The DUF3846 domain-containing protein from Bacteroidales posed a problem of mixed chemistry: a binder had to pair with the exposed backbone of a strand, cover the hydrophobic side chains beside it, and accommodate polar and charged groups on nearby loops and helices. All structures and binding outcomes described here were computed, and none was measured in an assay.

The target sequence, possibly a single domain of the protein, was: MKIKVTFSDGSRRVLKAPSELQKIDKNREAIFVMNNGEVYTGYCDGDVDEEDDFCIMGTLHGIGLPFNRLLGWCYTTNKKI

The starting design was an antibody Fv: VH: EVQLVQSGAEVKKPGASVKVSCKASGYTSTLPYYHWVRQAPGQGLEWIGGIDVEFLSTFYRRKFQGRVTMTADTSTSTVYMELSSLRSEDTAVYYCARGGYSPSYLAYWGQGTLVTVSS VL: DVQVTQSPSSLSASVGDRVTITCRSSESSGNVKIEYKISWYLHKPGKAPQLLIYENSKRASGVPDRFSGSGSGTDFTLTISSLQPEDFATYYCQQQLPNESTFGQGTKVEIK

Here is the predicted structure of the unmutated complex.
């Protein structure tokens, strides 16, 4: 299921479904939106561990987030431009 | 044209588990997402969780996390919900449902499965 | 978890009455505004729920014109313009997210 969101800068994005995380390109930076509206940016290999967490890698080290609270995600680069 | 047919009624004792099946038939070309919804006597509709059968991703309501497992057998177009550690408050009619042209609503519903938990 | 609140919990009405049921979802916190979509269902004892309205305002196939939906953001409305005998039932709104679905507590429409 795809969902539309409006970011604080007024930009609108259609998010990819959480299930599509399995197909993420680990070499592309992406935006991850959680159910509470928190936003994370980084790289993800699409792996969900046995505790139902996925990991977003930044510059120094990663952040583990609960997959069942991932609302959706999109790549930071918009190819339509 | 889509039909969802569920397994028959079950009577269980507290502490047991129940597994309800939901077989899809007819035209099913579009949406892989199935939901389980229950209604206890005198209560409203309560979403339990869902399964995306394309990716086998599951999403459970927090109160059911750890007690519910949803699975699919794509070769038979059947989805399953298993609820463990049954209590008397789990007595309900359990429905499976799926979307129509979009996953944002539930167009097709199974006939319901009564699960009774009594000592 | 997202909360969805229906109002009223019950109502009594006569055939021919205009009925209005409201549904409010909780706001998200954080830096993102989510575009919610609401669906409405009719439910009678012993039968499966029946979809009436999807995507806030679209009628499902076979649903009479007397049913209409409206609203956006966090506030949504189901209207029955002229209540018929077959419309005495319990009505539910539902908010669907990719990873979570939430029903309102229901509105029972009873014969006066």
């Amino acid at each position: 299921m795809k969902i539309k969101v409006t970011f604080s800068d007024g930009s609108r994005r259609v998010l990819k479904a959480p299930s599509e995380l399995q197909k993420i390109d680990k070499n592309r930076e992406a935006i991850f939106v959680m159910n509470n509206g928190e936003v994370y940016t980084g790289y993800c290999d699409g792996d969900v561990d046995e505790e139902d967490d996925f990991c977003i890698m930044g510059t120094l080290h990663g952040i583990g987030l609960p997959f069942n609270r991932l609302l959706g995600w999109c790549y930071t680069t918009n190819k339509k431009i | 044209e889509v039909q969802l047919v569920q397994s028959g009624a079950e009577v269980k004792k507290p502490g047991a588990s129940v597994k309800v099946s939901c077989k899809a038939s007819g035209y099913t070309s579009t949406l892989p997402y199935y939901h389980w919804v229950r209604q206890a006597p005198g209560q409203g509709l309560e979403w339990i969780g869902g399964i995306d059968v394309e990716f086998l991703s599951t999403f459970y309501r927090r109160k059911f996390q750890g007690r519910v497992t949803m699975t699919a057998d794509t070769s038979t177009s059947t989805v399953y919900m298993e609820l463990s550690s049954l209590r008397s408050e789990d007595t309900a009619v359990y429905y499976c449902a799926r979307g129509g042209y979009s996953p944002s609503y539930l167009a097709y519903w199974g006939q319901g499965t009564l699960v009774t938990v009594s000592s | 978890d997202v909360q969805v609140t229906q109002s009223p919990s019950s109502l009594s009405a006569s055939v021919g009455d205009r009925v209005t049921i409201t549904c409010r979802s909780s706001e998200s916190s954080g830096n993102v505004k989510i575009e919610y979509k609401i669906s409405w269902y009719l439910h009678k004892p012993g039968k499966a729920p029946q979809l009436l309205i999807y995507e806030n305002s679209k009628r499902a196939s076979g649903v009479p014109d007397r049913f209409s939906g409206s609203g956006s953001g966090t506030d949504f409305t189901l209207t029955i313009s002229s209540l018929q005998p077959e419309d005495f039932a319990t009505y539910y709104c539902q908010q669907q997210l990719p990873n979570e679905s939430t029903f309102g507590q229901g509105t029972k429409v009873e014969i006066k």

Numbering runs sequentially along each chain, without an antibody scheme, and binder residues are marked VH or VL. In the starting model, VL Asn31, Lys33 and Glu35 in CDR-L1 made backbone hydrogen bonds with the target. CDR-L3 lay against target Met1, Ile3, Pro18 and Leu71, while CDR-H2 covered the helix from target Pro18 to Lys23 and reached Phe67.

The VL N31F mutant was predicted to be far less able to bind than the starting design. The backbone of VL Asn31 had bonded to those of target Ser8 and Gly37, but with phenylalanine the complex could not be modelled reliably. The ring may have been incompatible with that close backbone approach.

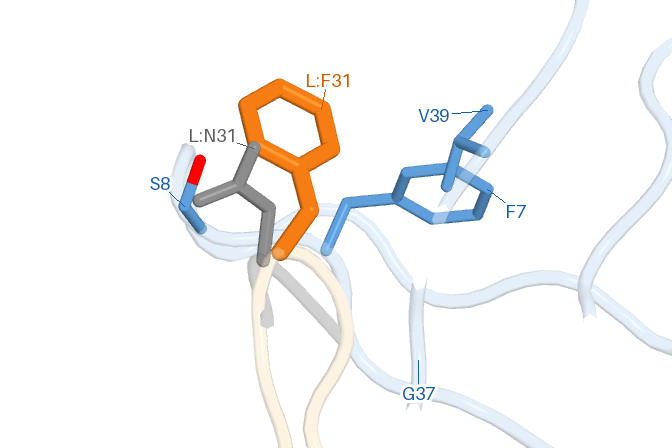
VL N31F near target Phe7, Ser8, Gly37 and Val39, with the old side chain gray, the new one orange and target residues blue. These views use one predicted model apiece and draw its polar contacts as dashes; the text goes by what most predictions agree on, which may be fewer bonds.

With VL E35D in place, the binder was predicted to underperform the parent sequence, meaning the best design at that point. Aspartate kept the backbone bond and packing with target Lys4 but lost the salt bridge to target Arg12, probably because it was a methylene shorter. VL Ile34 also lost contact with target Ile3.

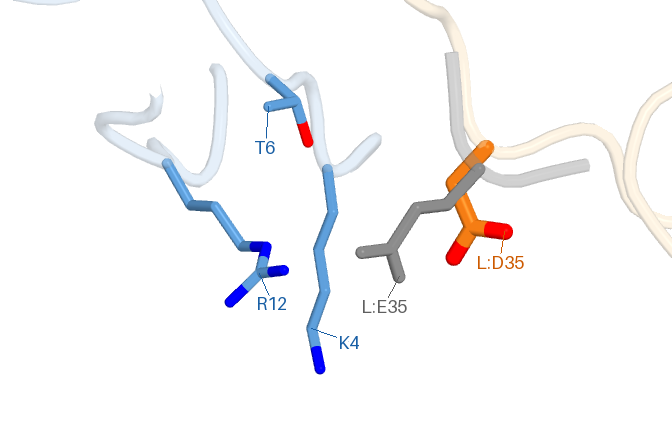
VL E35D beside target Lys4, Thr6 and Arg12.

Predicted binding after VH F59L/VL I34L was greatly reduced. VH Phe59 had rested on target Pro18 and Phe67, and VL Ile34 on target Ile3 and Leu71, whereas the mutant had no dependable placement. Both replacements stayed hydrophobic, suggesting that shape mattered at one site or both.

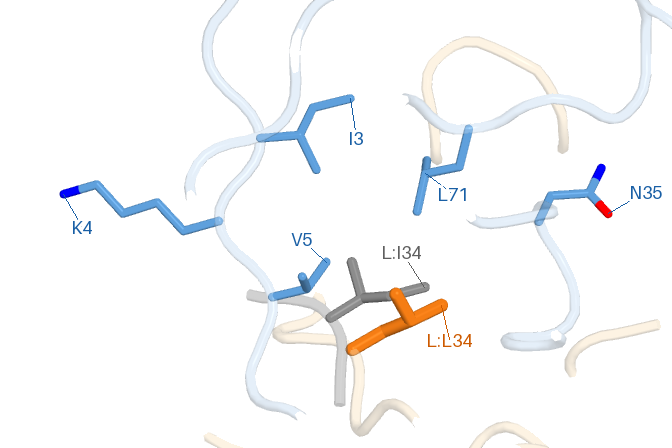
VL I34L among target Ile3, Val5, Asn35 and Leu71.

According to the prediction, VH P103L/VL E35G made the binder far worse at holding the target. VH Pro103 had touched target Met1, and glycine removed the VL side chain that reached target Arg12. No trustworthy complex emerged. Losing the salt bridge and loosening the loops were plausible causes, but they could not be separated.

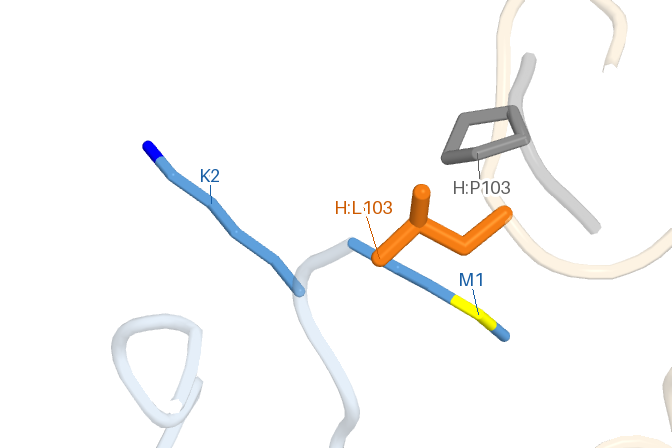
VH P103L near target Met1 and Lys2, with the mutant laid onto the earlier design's pose.

The VL G30Q mutant probably bound worse, judging by the model. VL Gly30 had grazed target Asn36 and Gly37, and glutamine found no lasting partner. VL Ser29 gained packing on target Gly37, while VL Ile34 left target Ile3. These shifts hinted at a loop conformation better suited to glycine. The starting design remained the parent sequence.

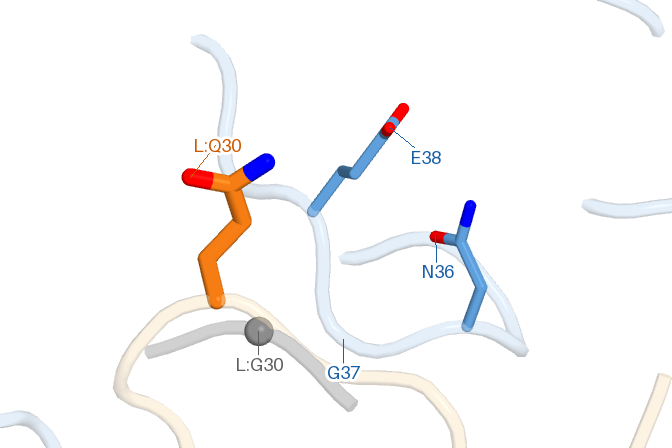
VL G30Q beside target Asn36, Gly37 and Glu38.

The VH F55Y/S57V mutant was expected to be better able to bind, and it became the parent sequence. VH Tyr55 kept the phenylalanine's packing along target Ser19, Glu20, Gln22 and Lys23, and its backbone hydrogen bond to Gln22. VH Ser57 had only brushed the target, whereas valine settled against Ser19 and Phe67 there. VH Phe59 also gained contact with target Asn68. A branched nonpolar side chain may have filled a gap beside the target's ring, although this pair alone could not assign the credit.

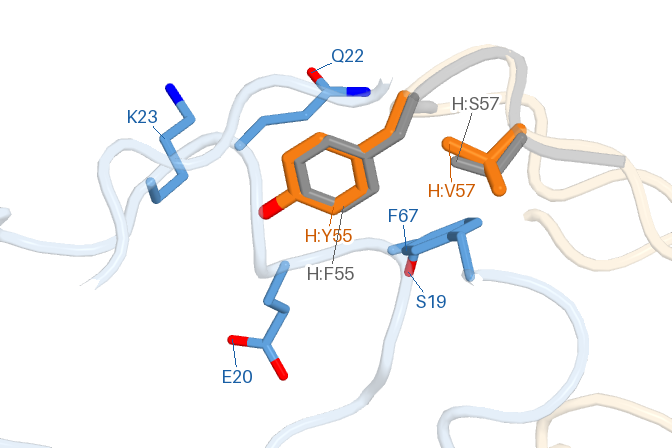
VH F55Y/S57V with target Ser19, Glu20, Gln22, Lys23 and Phe67.

With VH S102D/VL K37I in place, the binder was predicted to outbind the parent sequence, and both replacements were carried forward. VH position 102 made no steady contact before or after. VL Ile37 lightly touched target Met1, where the lysine had held no stable contact, and VH Tyr33 lost a hydrogen bond to the backbone of that methionine. The contacts did not explain the gain.

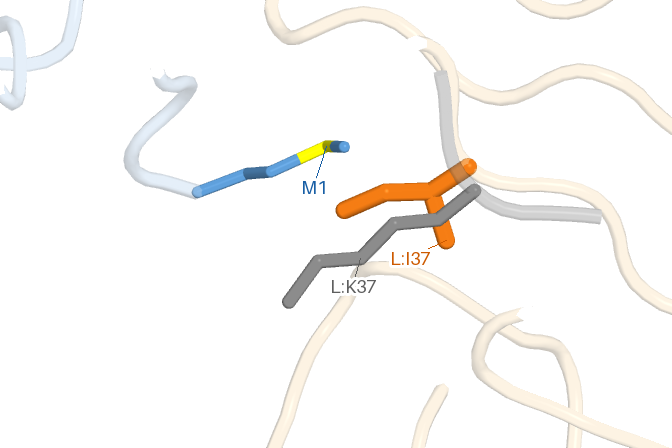
VL K37I near target Met1.

Computed binding after VL V32A was improved, and alanine joined the parent sequence. Valine had packed against target Val5, Phe7, Gly37 and Val39. Alanine kept only Phe7 and Gly37 but added a backbone hydrogen bond with the latter. VL Ser28 gained packing on target Asn36, while VL Ile34 lost target Ile3. The smaller side chain apparently let the backbones approach more closely, which may have outweighed the lost hydrophobic contact.

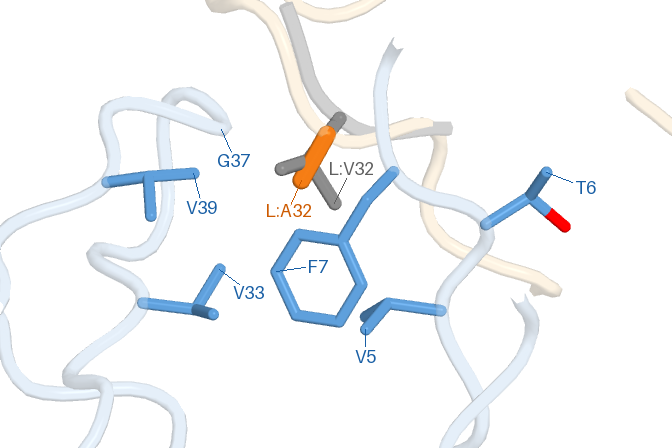
VL V32A among target Val5, Phe7, Gly37 and Val39.

According to the prediction, VL A32Q left the binder far worse at holding the target. Glutamine packed against target Val5, Phe7 and Val39, but both it and VL Asn31 lost their backbone bonds with target Gly37. As with valine, extra bulk seemed to come at the expense of backbone pairing, and alanine stayed.

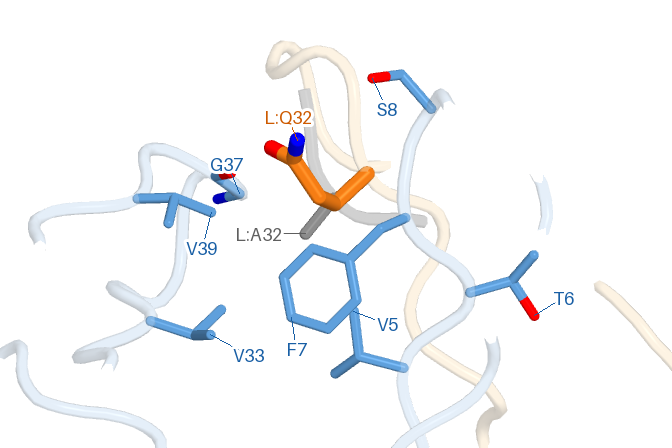
VL A32Q among target Val5, Phe7, Gly37 and Val39.

The VL K33G/L97W mutant bound far worse in the prediction. VL Gly33 preserved the backbone bond with target Thr6, and VL Trp97 extended the leucine's contact with target Leu71 to Ile3 and Asn35. VL Ile34 gained target Val5, but VL Glu35 lost its salt bridge to target Arg12 and VL Gln96 left target Met1. Either a more flexible CDR-L1 or the bulky indole could have disturbed these neighbours.

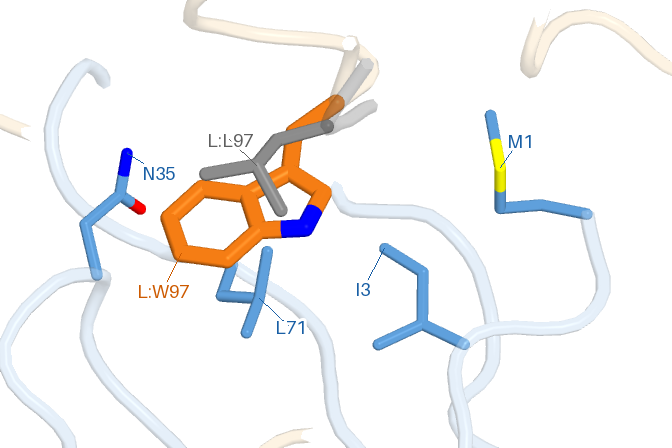
VL L97W with target Met1, Ile3, Asn35 and Leu71.

The VH F59R mutant was modelled as less able to bind. Arginine retained packing on target Phe67 and Asn68 but gave up Pro18. VH Asp52 and Val57 stopped packing against target Ser19, and VL Ser28 left target Asn36, although VL Asn99 gained packing on target Asn68. A flexible, charged side chain probably fitted between the target's proline and phenylalanine less well than an aromatic ring.

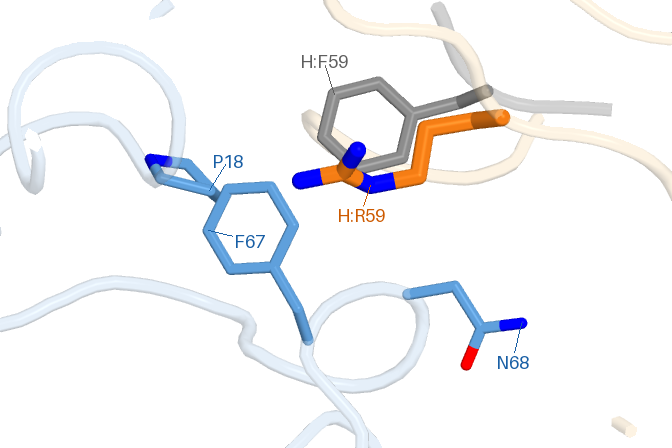
VH F59R beside target Pro18, Phe67 and Asn68.

With VL S28T in place, the binder roughly matched the parent sequence in predicted binding, and serine was retained. Threonine kept the contact with target Asn36 and added Gly37. VL Asn31 regained its backbone bond with target Ser8, and VL Ile34 its packing on target Ile3. These additional contacts brought no evident benefit.

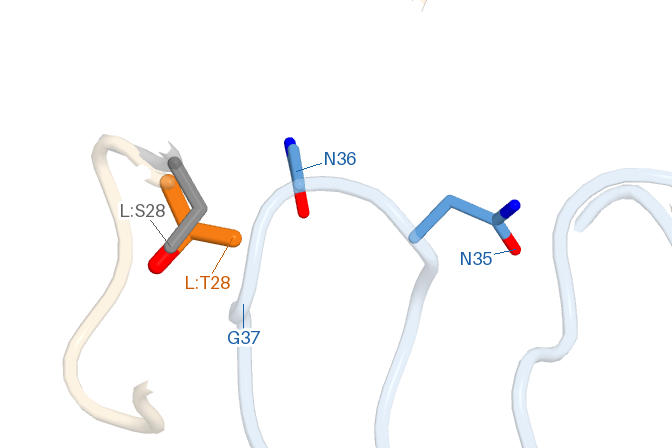
VL S28T beside target Asn35, Asn36 and Gly37.

Predicted binding after VL I34H/N99W fell sharply, and no reliable bound arrangement was found. VL Ile34 had rested on target Leu71, while VL Asn99 had hydrogen-bonded to target Asn35 and the backbone of Asn68 and Leu70. A polar ring on a hydrophobic patch, or an indole in a compact polar site, could each have been responsible.

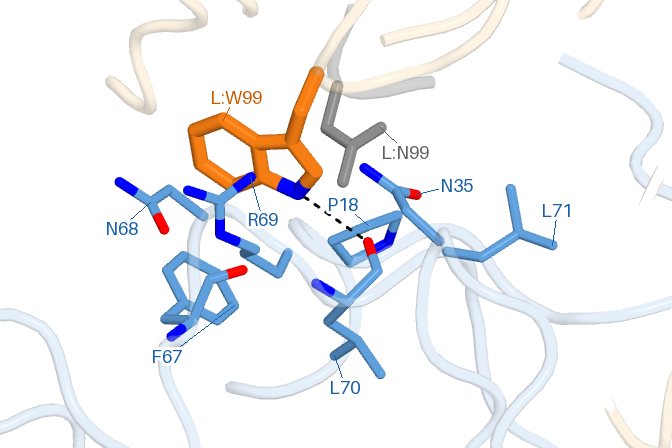
VL N99W among target Asn35, Asn68, Arg69 and Leu70.

By the calculation, VL K33E/P98I made the binder far worse at holding the target. VL Lys33 had paired with the backbone of target Thr6, and VL Pro98 had nestled against target Met1, Ile3 and Pro18. The mutant's position was too uncertain to read new contacts. Loss of proline's rigid ring was a plausible cause, but the charge reversal could not be excluded.

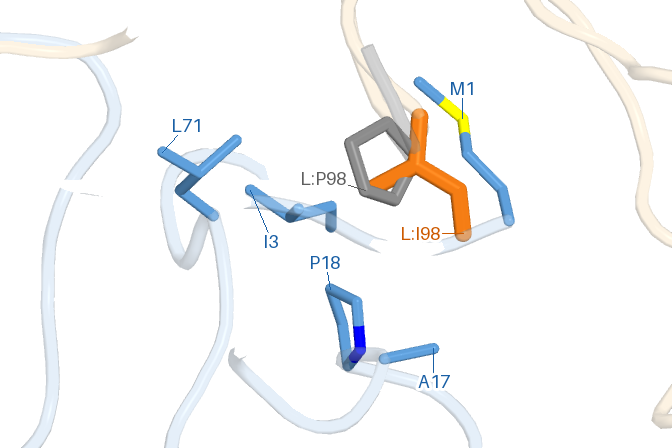
VL P98I with target Met1, Ile3, Pro18 and Leu71.

The VH Y55F mutant was predicted to bind about equally, and tyrosine stayed. Phenylalanine covered the same target residues, Ser19, Glu20, Gln22 and Lys23, though without the backbone bond to Gln22. This reversion suggested that the hydroxyl mattered little and that VH S57V had supplied most of that pair's earlier gain.

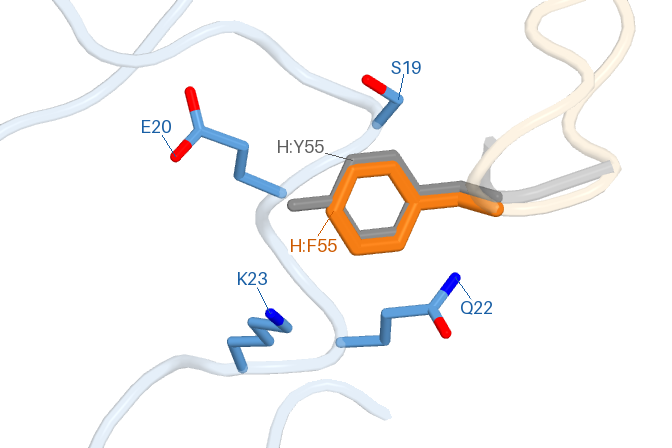
VH Y55F along target Ser19, Glu20, Gln22 and Lys23.

The best design overall carried VH F55Y/S57V/S102D and VL V32A/K37I. It was predicted to bind far better than the start, with a confidently modelled interface.

Its sequence was: VH: EVQLVQSGAEVKKPGASVKVSCKASGYTSTLPYYHWVRQAPGQGLEWIGGIDVEYLVTFYRRKFQGRVTMTADTSTSTVYMELSSLRSEDTAVYYCARGGYDPSYLAYWGQGTLVTVSS VL: DVQVTQSPSSLSASVGDRVTITCRSSESSGNAKIEYIISWYLHKPGKAPQLLIYENSKRASGVPDRFSGSGSGTDFTLTISSLQPEDFATYYCQQQLPNESTFGQGTKVEIK

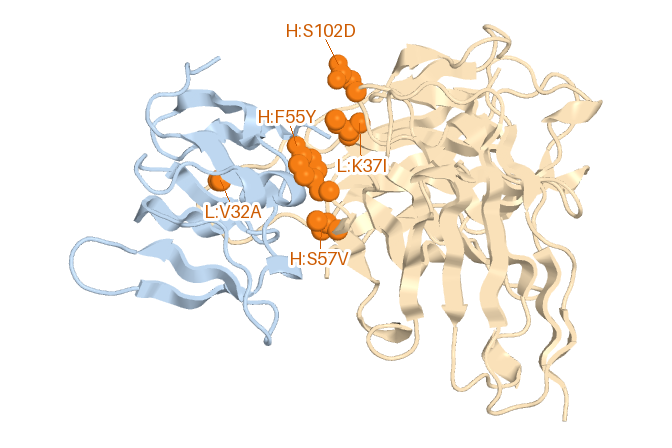
The whole final complex, with the target pale blue, the binder pale orange and side chains that differ from the start as orange spheres.

The predictions favored a CDR-L1 that paired its backbone with target Lys4, Thr6, Asn36 and Gly37. That loop did best with glycine at VL 30, alanine at VL 32, and a glutamate at VL 35 long enough to reach target Arg12. In CDR-H2, they favored either phenylalanine or tyrosine at VH 55, a compact hydrophobic valine at VH 57 and phenylalanine at VH 59. VH Asp102 and VL Ile37 were supported only as a pair.

The best model also kept nonpolar VL Ile34, Leu97 and Pro98 on the target's hydrophobic patch and the small amide of VL Asn99 in its polar site, although these positions were changed only in double mutants. The predictions argued against bulkier side chains at VL 30 to 32, a shorter acid at VL 35 and arginine at VH 59. Extra packing did not pay when it came with the loss of backbone pairing at target Gly37 or of the salt bridge to target Arg12.